The target is a PqqD family protein from Ignicoccus.

Target sequence: MLRAEGEVIRVEGNKALLRKGKRKFEMGLGALLLWEAFKEGATVEEVRAQIIALTGMSRDEAERIVHEFVSIGMKSGLIVAPSP

Starting antibody Fv, numbered sequentially along each chain: VH: EVQLQESGPSLVKPSQTLSLTCSVTGDPDSVDLLSWIRKFPGNKLEYMGYIDDDGDTYYHPSLKSRISITRDTSKNQYYLQLNSVTTEDTATYYCASPGFSVWGAGTTVTVSS VL: DIVLTQSPATLSVTPGDSVSLSCRASQSVGFVVHWYQQKSHESPRLLIKYMVFRASGIPSRFSGSGSGTDFTLSINSVETEDFGMYFCQQQYSMPYTFGGGTKLEIK

Predicted complex (target, then binder):
């Protein structure tokens, strides 16, 4: 199970500005959708299913996009795994 | 948890300047951007603008000639000034945290002679 | 400015009824639509963010759906504490704008 951390400061146009602690991040609306899907905690499989339902993209596209987002998010700290 | 509270006069005369304060307690460092919103009689809500932690502002175009939003970081306070008010500025004024997740209690301002 | 039109203006229901509230945007706002509840003498309360995500602590009887310009807030089995005003808001484009509201009242 993964969780998004941070807060959305604002959305303007096709971009969102987020904060975690003293760090600020800028992301596109697609990334924001994925980040929000993890906000209350979710598995990759749950988020992939939700993205397919919302967008109609193929299962393979959703898997690739969610996996890439999670990889980048975990490196930046915007996505975290809970401690065992 | 962050708490927000508006304060200021409840009555302002036409042509004067309306000045309000939003005080932030609990978790003031989490307020990277502070918005002002007002609710007119008849339940119409209007987004007025914001100030962020860099001091950058946004103002609704219809208010841009008479609005000012400022802050005092040492006091954890944010300020709204609205110049040259008319009776159409009678409203309940709110401040809100980023994402509008927390709103102040609101303060009602009547503009009347 | 993006105009949000909410309908109906008033919904009169009995507790236990399920209802849907409509919000239509004058142009696409993607999924960047939020829903708020405001009861008498209270501040607005965030219910649904980004069209579909319940804010923290919001009961599961509230849900959101939509696409681009047409958005719906659904309340399954209305409870007595649910009566009040409901507003939609877009945060896609400045200035942010709110709908005119739907009053949910007891029949």
């Amino acid at each position: 199970m993964l969780r998004a951390e941070g807060e959305v400061i604002r959305v303007e146009g096709n971009k969102a500005l987020l904060r975690k602690g003293k760090r600020k991040f800028e992301m596109g609306l697609g990334a924001l959708l994925l980040w929000e899907a993890f906000k209350e905690g979710a598995t990759v499989e749950e988020v992939r299913a939700q993205i397919i339902a919302l967008t109609g993209m193929s299962r393979d596209e959703a898997e690739r996009i969610v996996h890439e987002f999670v990889s980048i998010g975990m490196k930046s700290g915007l996505i975290v795994a809970p401690s065992p | 948890e962050v708490q927000l509270q508006e304060s200021g006069p409840s009555l302002v005369k036409p042509s004067q300047t309306l000045s309000l304060t939003c005080s932030v307690t609990g978790d003031p460092d989490s307020v990277d951007l502070l918005s002002w919103i007002r609710k007119f009689p008849g339940n119409k809500l209007e987004y007025m603008g914001y100030i962020d932690d860099d001091g950058d502002t946004y103002y609704h175009p219809s208010l841009k000639s008479r609005i000012s939003i400022t802050r005092d970081t040492s006091k954890n306070q944010y300020y709204l000034q609205l110049n040259s008010v008319t009776t159409e500025d009678t409203a309940t004024y709110y401040c809100a945290s980023p994402g509008f997740s927390v709103w102040g209690a609101g303060t009602t301002v009547t503009v009347s002679s | 400015d993006i105009v949000l039109t909410q309908s109906p203006a008033t919904l009169s229901v009995t507790p236990g009824d399920s209802v849907s509230l409509s919000c239509r945007a004058s142009q696409s706002v993607g999924f960047v639509v939020h829903w708020y509840q405001q009861k008498s003498h209270e501040s607005p309360r965030l219910l649904i963010k980004y069209m579909v995500f319940r804010a923290s602590g919001i009961p599961s009887r509230f849900s959101g759906s939509g696409s681009g310009t047409d958005f719906t807030l659904s309340i399954n089995s209305v409870e007595t504490e649910d009566f009040g005003m409901y507003f939609c808001q877009q945060q896609y484009s400045m200035p942010y704008t709110f709908g005119g509201g739907t009053k949910l009242e007891i029949k």

All structures here are computed, not measured, and each change in binding reflects a model's prediction for that variant's interface.

## Design 1: VL S93D

VL S93, in CDR-L3, makes no steady contact with the target. What does a negative charge do here?

Prediction: S93D is neutral in the calculation. The aspartate finds no partner either, which probably explains the indifference. The starting Fv remains the working design.

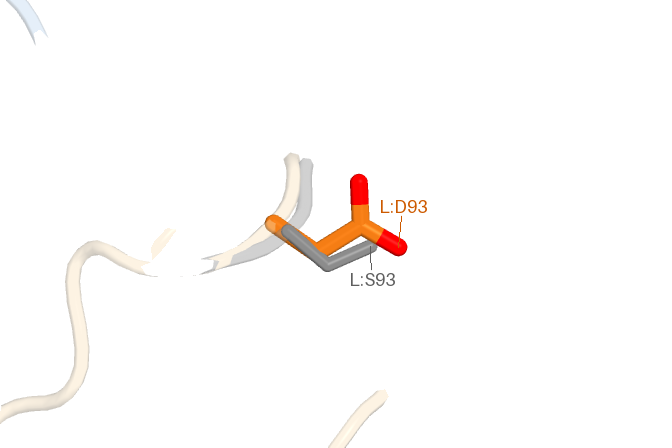
VL S93D, with no target residue near enough to draw; in the close-ups, old side chains are gray, new ones orange and target residues blue. Each close-up shows one of several predicted models, with close polar atoms joined by dashes; a bond that most other predictions lack is treated as absent in the text.

## Design 2: VH D32E, VL Y50H/V52M

VH D32, in CDR-H1, rests against target I9 and forms a salt bridge with R19. In CDR-L2, VL Y50 lies against target L32 and E36, and V52 meets L54. How does the triple substitution fare?

Prediction: It is a much poorer predicted binder and is set aside. VH E32 keeps its neighbors but loses the salt bridge. VL H50 adds a hydrogen bond to target E36, and M52 still reaches L54. The lost charge pairing may matter, but no single substitution can be blamed.

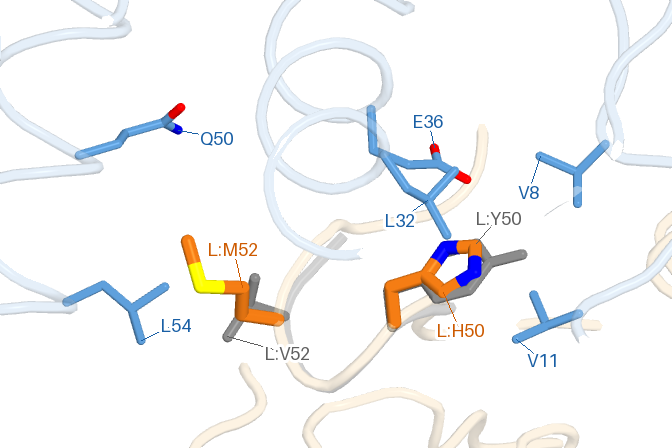
VL Y50H/V52M, with target V8, V11, L32, E36, Q50 and L54.

## Design 3: VH F100P, VL S93D

Neither VH F100, in CDR-H3, nor VL S93 has a steady target contact. What happens when both change?

Prediction: The pair is favored by the calculation and becomes the working design. Neither new residue engages the target, so contacts do not explain the gain. Since S93D alone is neutral, the proline is the likelier contributor, perhaps by restricting the loop's shape.

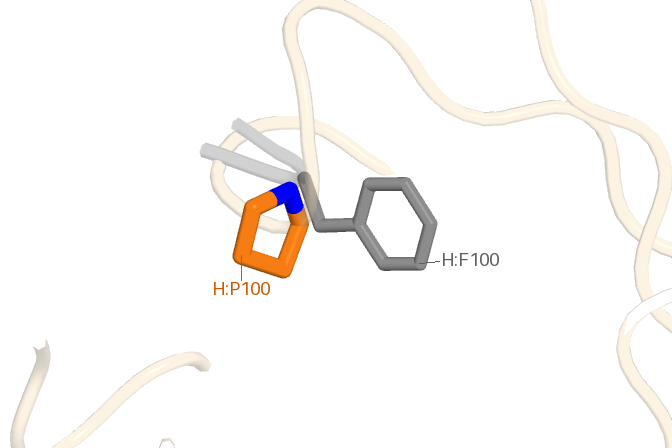
VH F100P, with no target residue close enough to show.

## Design 4: VH D32E, VL M51F/F53L

VH D32 pairs with target R19. In CDR-L2, VL M51 grazes target L54, while F53 covers L33, E36 and A37. What comes of lengthening the acid and moving the aromatic ring?

Prediction: The combination underperforms in silico and is dropped. VH E32 keeps the salt bridge this time, shifting from target I9 toward E7. VL F51 settles against target L54, but V52 loses that contact, and L53 no longer reaches A37. Poorer coverage of this helical surface is one possible cause.

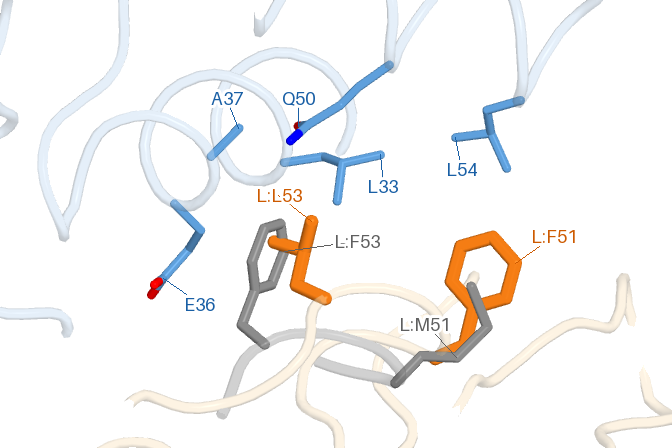
VL M51F/F53L, with target L33, E36, A37, Q50 and L54.

## Design 5: VH P98N/G99N, VL F31I

In CDR-H3, VH P98 only brushes target V8, and G99 has no steady partner. VL F31, in CDR-L1, spans target L29 and L33. How do two amides and an isoleucine compare?

Prediction: Together they are expected to hurt, and are not kept. VH N98 skims target E7, and N99 hydrogen-bonds to the I9 backbone. VL I31 retains target L33 but loses L29. Reduced hydrophobic contact could be responsible, as could removing the proline.

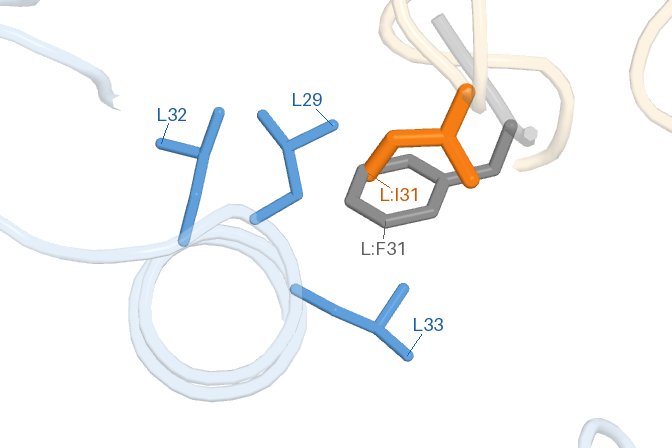
VL F31I, with target L29, L32 and L33.

## Design 6: VH Y50D/D52W

Both CDR-H2 residues hold target R10: VH Y50 lies along it and makes a hydrogen bond, while D52 supplies a salt bridge. Can the acid and the aromatic trade places?

Prediction: The exchange is disfavored by the calculation and discarded. VH W52 contacts target I9, R10 and L17, but D50 hardly reaches R10. VH D54 also loses its salt bridge to target K24. The added nonpolar contact apparently cannot replace well-placed polar partners.

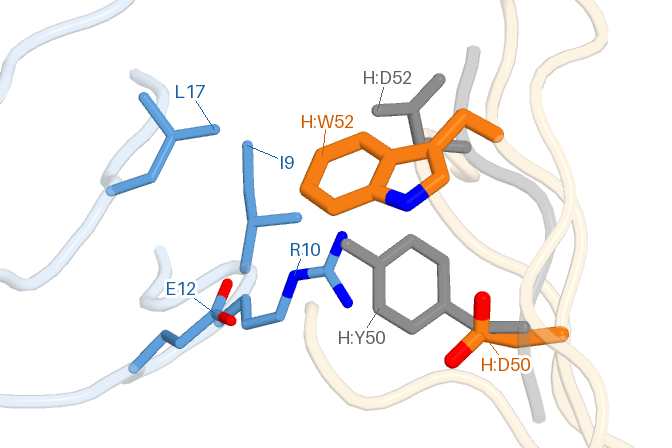
VH Y50D/D52W, with target I9, R10, E12 and L17.

## Design 7: VH D32N, VL F53W/Y92F

VH D32 engages target I9 and R19, VL F53 covers target L33, E36 and A37, and VL Y92, in CDR-L3, leans on target L29. What do these conservative substitutions do?

Prediction: The set is neutral in silico, leaving the working design unchanged. VH N32 gives up target I9 and trades its R19 salt bridge for a hydrogen bond, while VH D53 picks up a salt bridge to R19. VL W53 extends to target Q50 and hydrogen-bonds to the L33 backbone, and F92 keeps L29. Gains and losses may cancel.

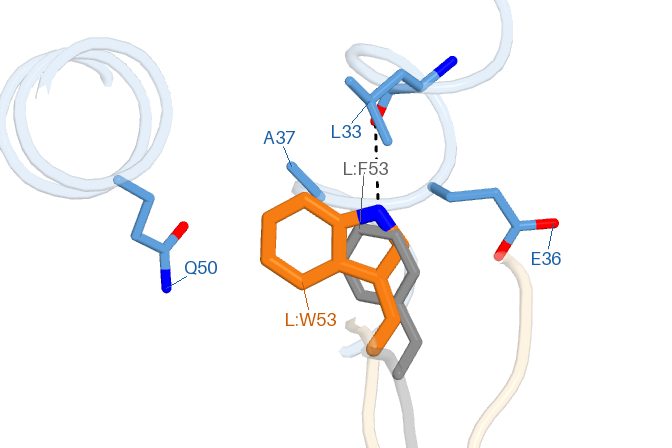
VL F53W, with target L33, E36, A37 and Q50.

## Design 8: VH G99M, VL V52D

VH G99 has no steady contact, whereas VL V52 sits against target L54. What follows from a methionine in CDR-H3 and an acid in CDR-L2?

Prediction: The pair is strongly disfavored by the calculation and is dropped. VH M99 finds no partner, and VL D52 only grazes target Q50 and L54. A charge suits a leucine surface poorly, though the methionine could share the blame.

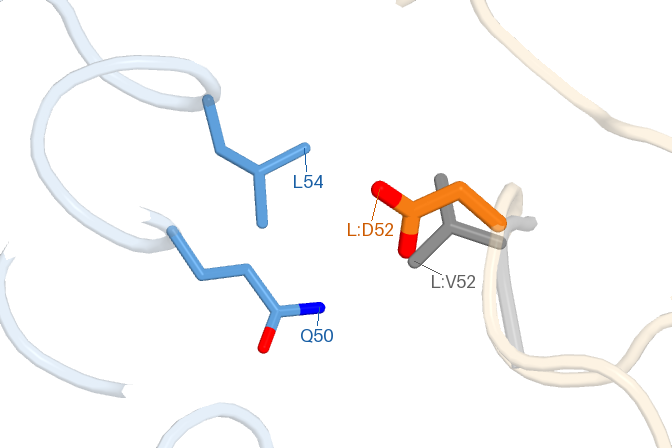
VL V52D, with target Q50 and L54.

## Design 9: VL V52N

VL V52 makes a nonpolar contact with target L54. Can an uncharged amide stand in?

Prediction: V52N is a far poorer predicted binder, so valine stays. The asparagine loses target L54 and merely brushes Q50. This lone substitution suggests that polarity is costly here even without a charge.

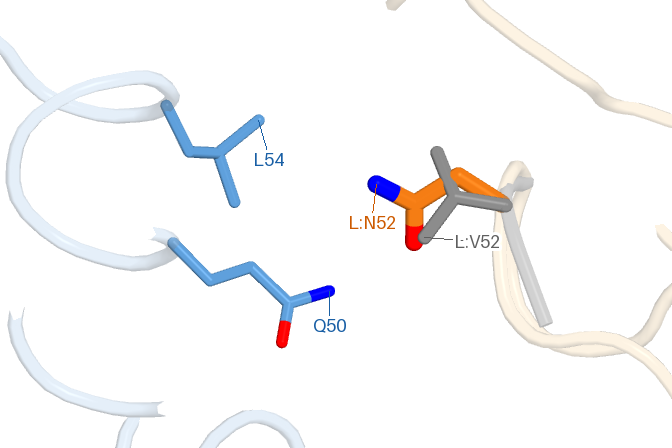
VL V52N, with target Q50 and L54.

## Design 10: VH D52E

VH D52 forms a salt bridge with target R10. Does the acid's length matter?

Prediction: D52E is predicted to be neutral and is not adopted. Glutamate preserves the salt bridge and also lies against the arginine, whose flexible side chain can probably accommodate either acid.

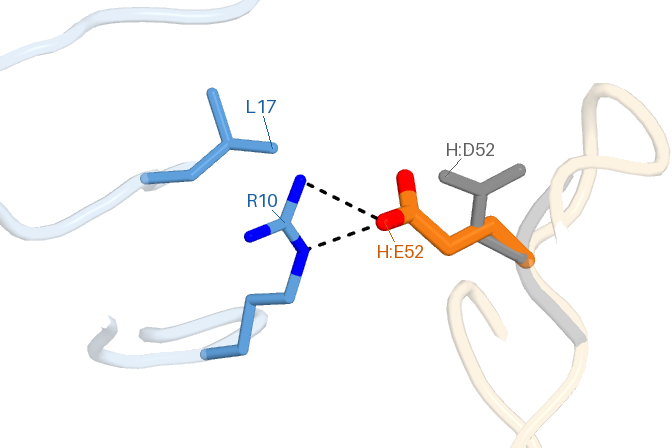
VH D52E, with target R10 and L17.

## Design 11: VH L33W

VH L33, in CDR-H1, nestles against target I9 and R10. How does a much larger hydrophobe do?

Prediction: L33W is predicted to be deleterious, and leucine stays. Tryptophan touches the same residues, but VH Y50 no longer lies against target R10. The bulky ring may crowd its neighbor.

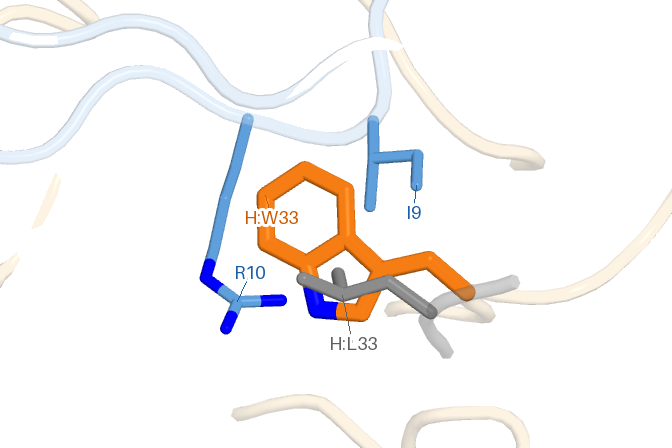
VH L33W, with target I9 and R10.

## Design 12: VL G30S

VL G30, in CDR-L1, makes no steady target contact. What does a small side chain change?

Prediction: G30S outperforms the working design in silico and replaces it. Serine lightly touches target L29, and VL Y92 gains a backbone hydrogen bond with target G13. That bond also appears in poorer designs, so it is an unconvincing explanation. Replacing glycine may instead steady the loop.

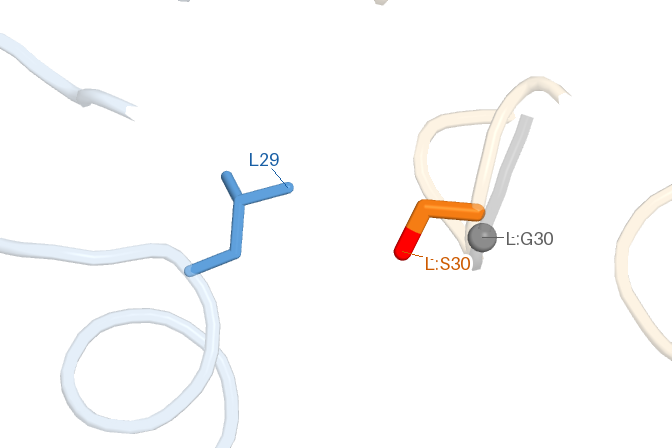
VL G30S, with target L29.

## Design 13: VH G99N, VL Q91R/M94A

VH G99 now skims target E7 and V8. In CDR-L3, VL Q91 brushes target V11, and M94 has no steady contact. What is the effect of changing all three?

Prediction: The result is a better predicted binder and becomes the working design. VH N99 rests against target E7 and hydrogen-bonds to the V8 backbone. VL R91 remains marginal at target V11, and A94 has no partner. The asparagine offers the most visible explanation, but it is not tested alone and also appears in the disfavored design 5.

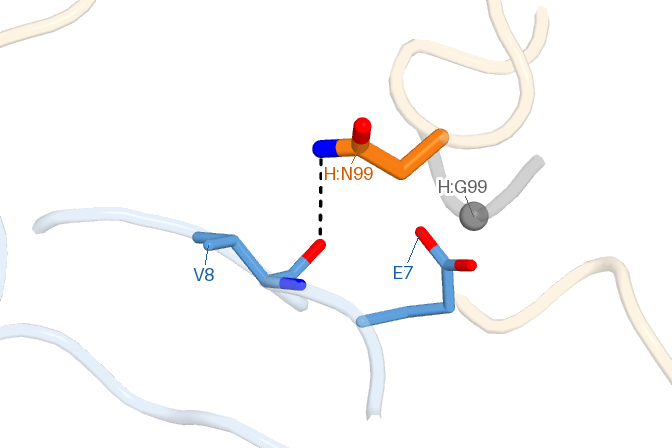
VH G99N, with target E7 and V8.

## Design 14: VL V52P

VL V52 still meets target L54. Will proline, also small and nonpolar, serve?

Prediction: V52P is expected to hurt, so valine is retained. Proline keeps the L54 contact, and VL Y50 and Y92 gain contacts with target V8 and N14, respectively. These contacts do not account for the decline; proline may strain the CDR-L2 backbone.

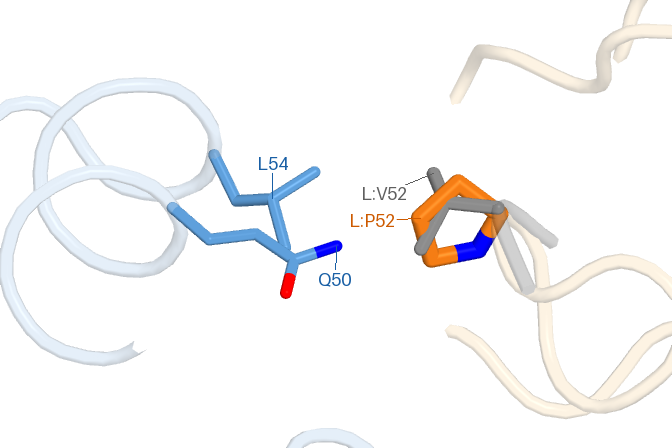
VL V52P, with target Q50 and L54.

## Design 15: VH D53Q

VH D53, in CDR-H2, forms a salt bridge with target K24. What happens without its charge?

Prediction: D53Q makes little difference in the calculation and is not kept. Glutamine has no steady target contact, while VH N99 gains a hydrogen bond to target E7. Neighboring VH D54 also pairs with K24, which may make D53 dispensable.

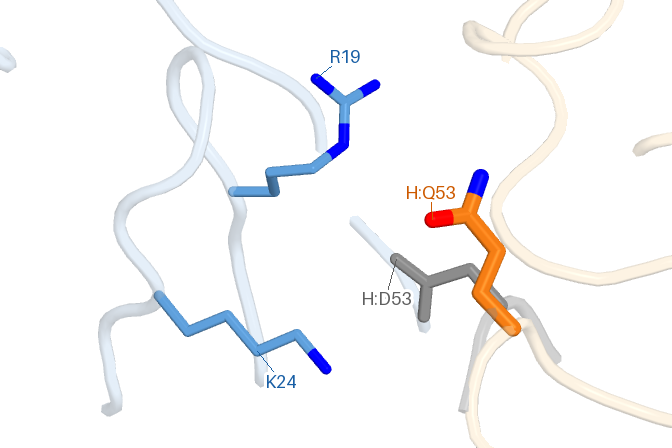
VH D53Q, with target R19 and K24.

## What this target wants

Design 13 is the best overall, carrying VH G99N/F100P and VL G30S/Q91R/S93D/M94A. It is a far better predicted binder than the starting Fv, with a confidently modelled interface.

Final sequences: VH: EVQLQESGPSLVKPSQTLSLTCSVTGDPDSVDLLSWIRKFPGNKLEYMGYIDDDGDTYYHPSLKSRISITRDTSKNQYYLQLNSVTTEDTATYYCASPNPSVWGAGTTVTVSS VL: DIVLTQSPATLSVTPGDSVSLSCRASQSVSFVVHWYQQKSHESPRLLIKYMVFRASGIPSRFSGSGSGTDFTLSINSVETEDFGMYFCQQRYDAPYTFGGGTKLEIK

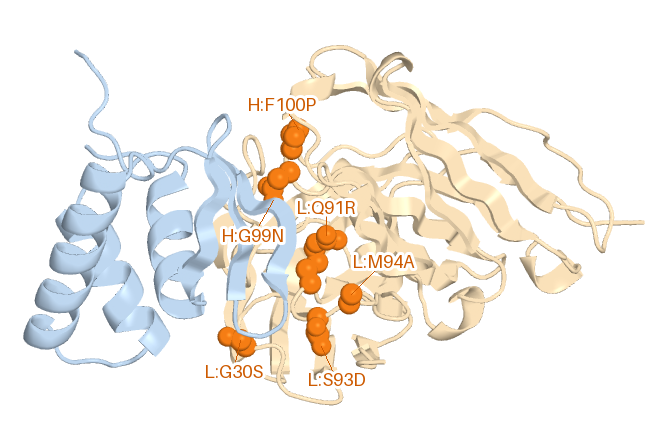
The final complex, with the target pale blue, the binder pale orange and side chains that differ from the start as orange spheres.

Along the target's strands, the predictions favor polar partners for the basic residues. R10 is held by VH Y50 and either acid at VH 52, with leucine preferred to tryptophan at VH 33. VH D32 pairs with target R19, and VH D53 and D54 with K24, though D53 appears optional. VH N99, VL Y96 and VL Y92 hydrogen-bond to the target backbone at V8, V11 and G13, respectively.

On the helices, the favored designs offer nonpolar side chains: VL F31 and V32 around target L29, aromatics at VL 50 and 53 across target L32 to A37, and VL V52 against target L54. VL K49 adds a salt bridge to target E36. Valine at VL 52 is the clearest preference, as every design replacing it underperforms in silico.

The calculations argue against polar residues or proline at VL 52, extra bulk at VH 33, and exchanging the acid and aromatic around target R10. They favor keeping those core contacts while adjusting loop positions that start with little or no target contact, as with VL S30 and the combinations containing VH N99 and P100.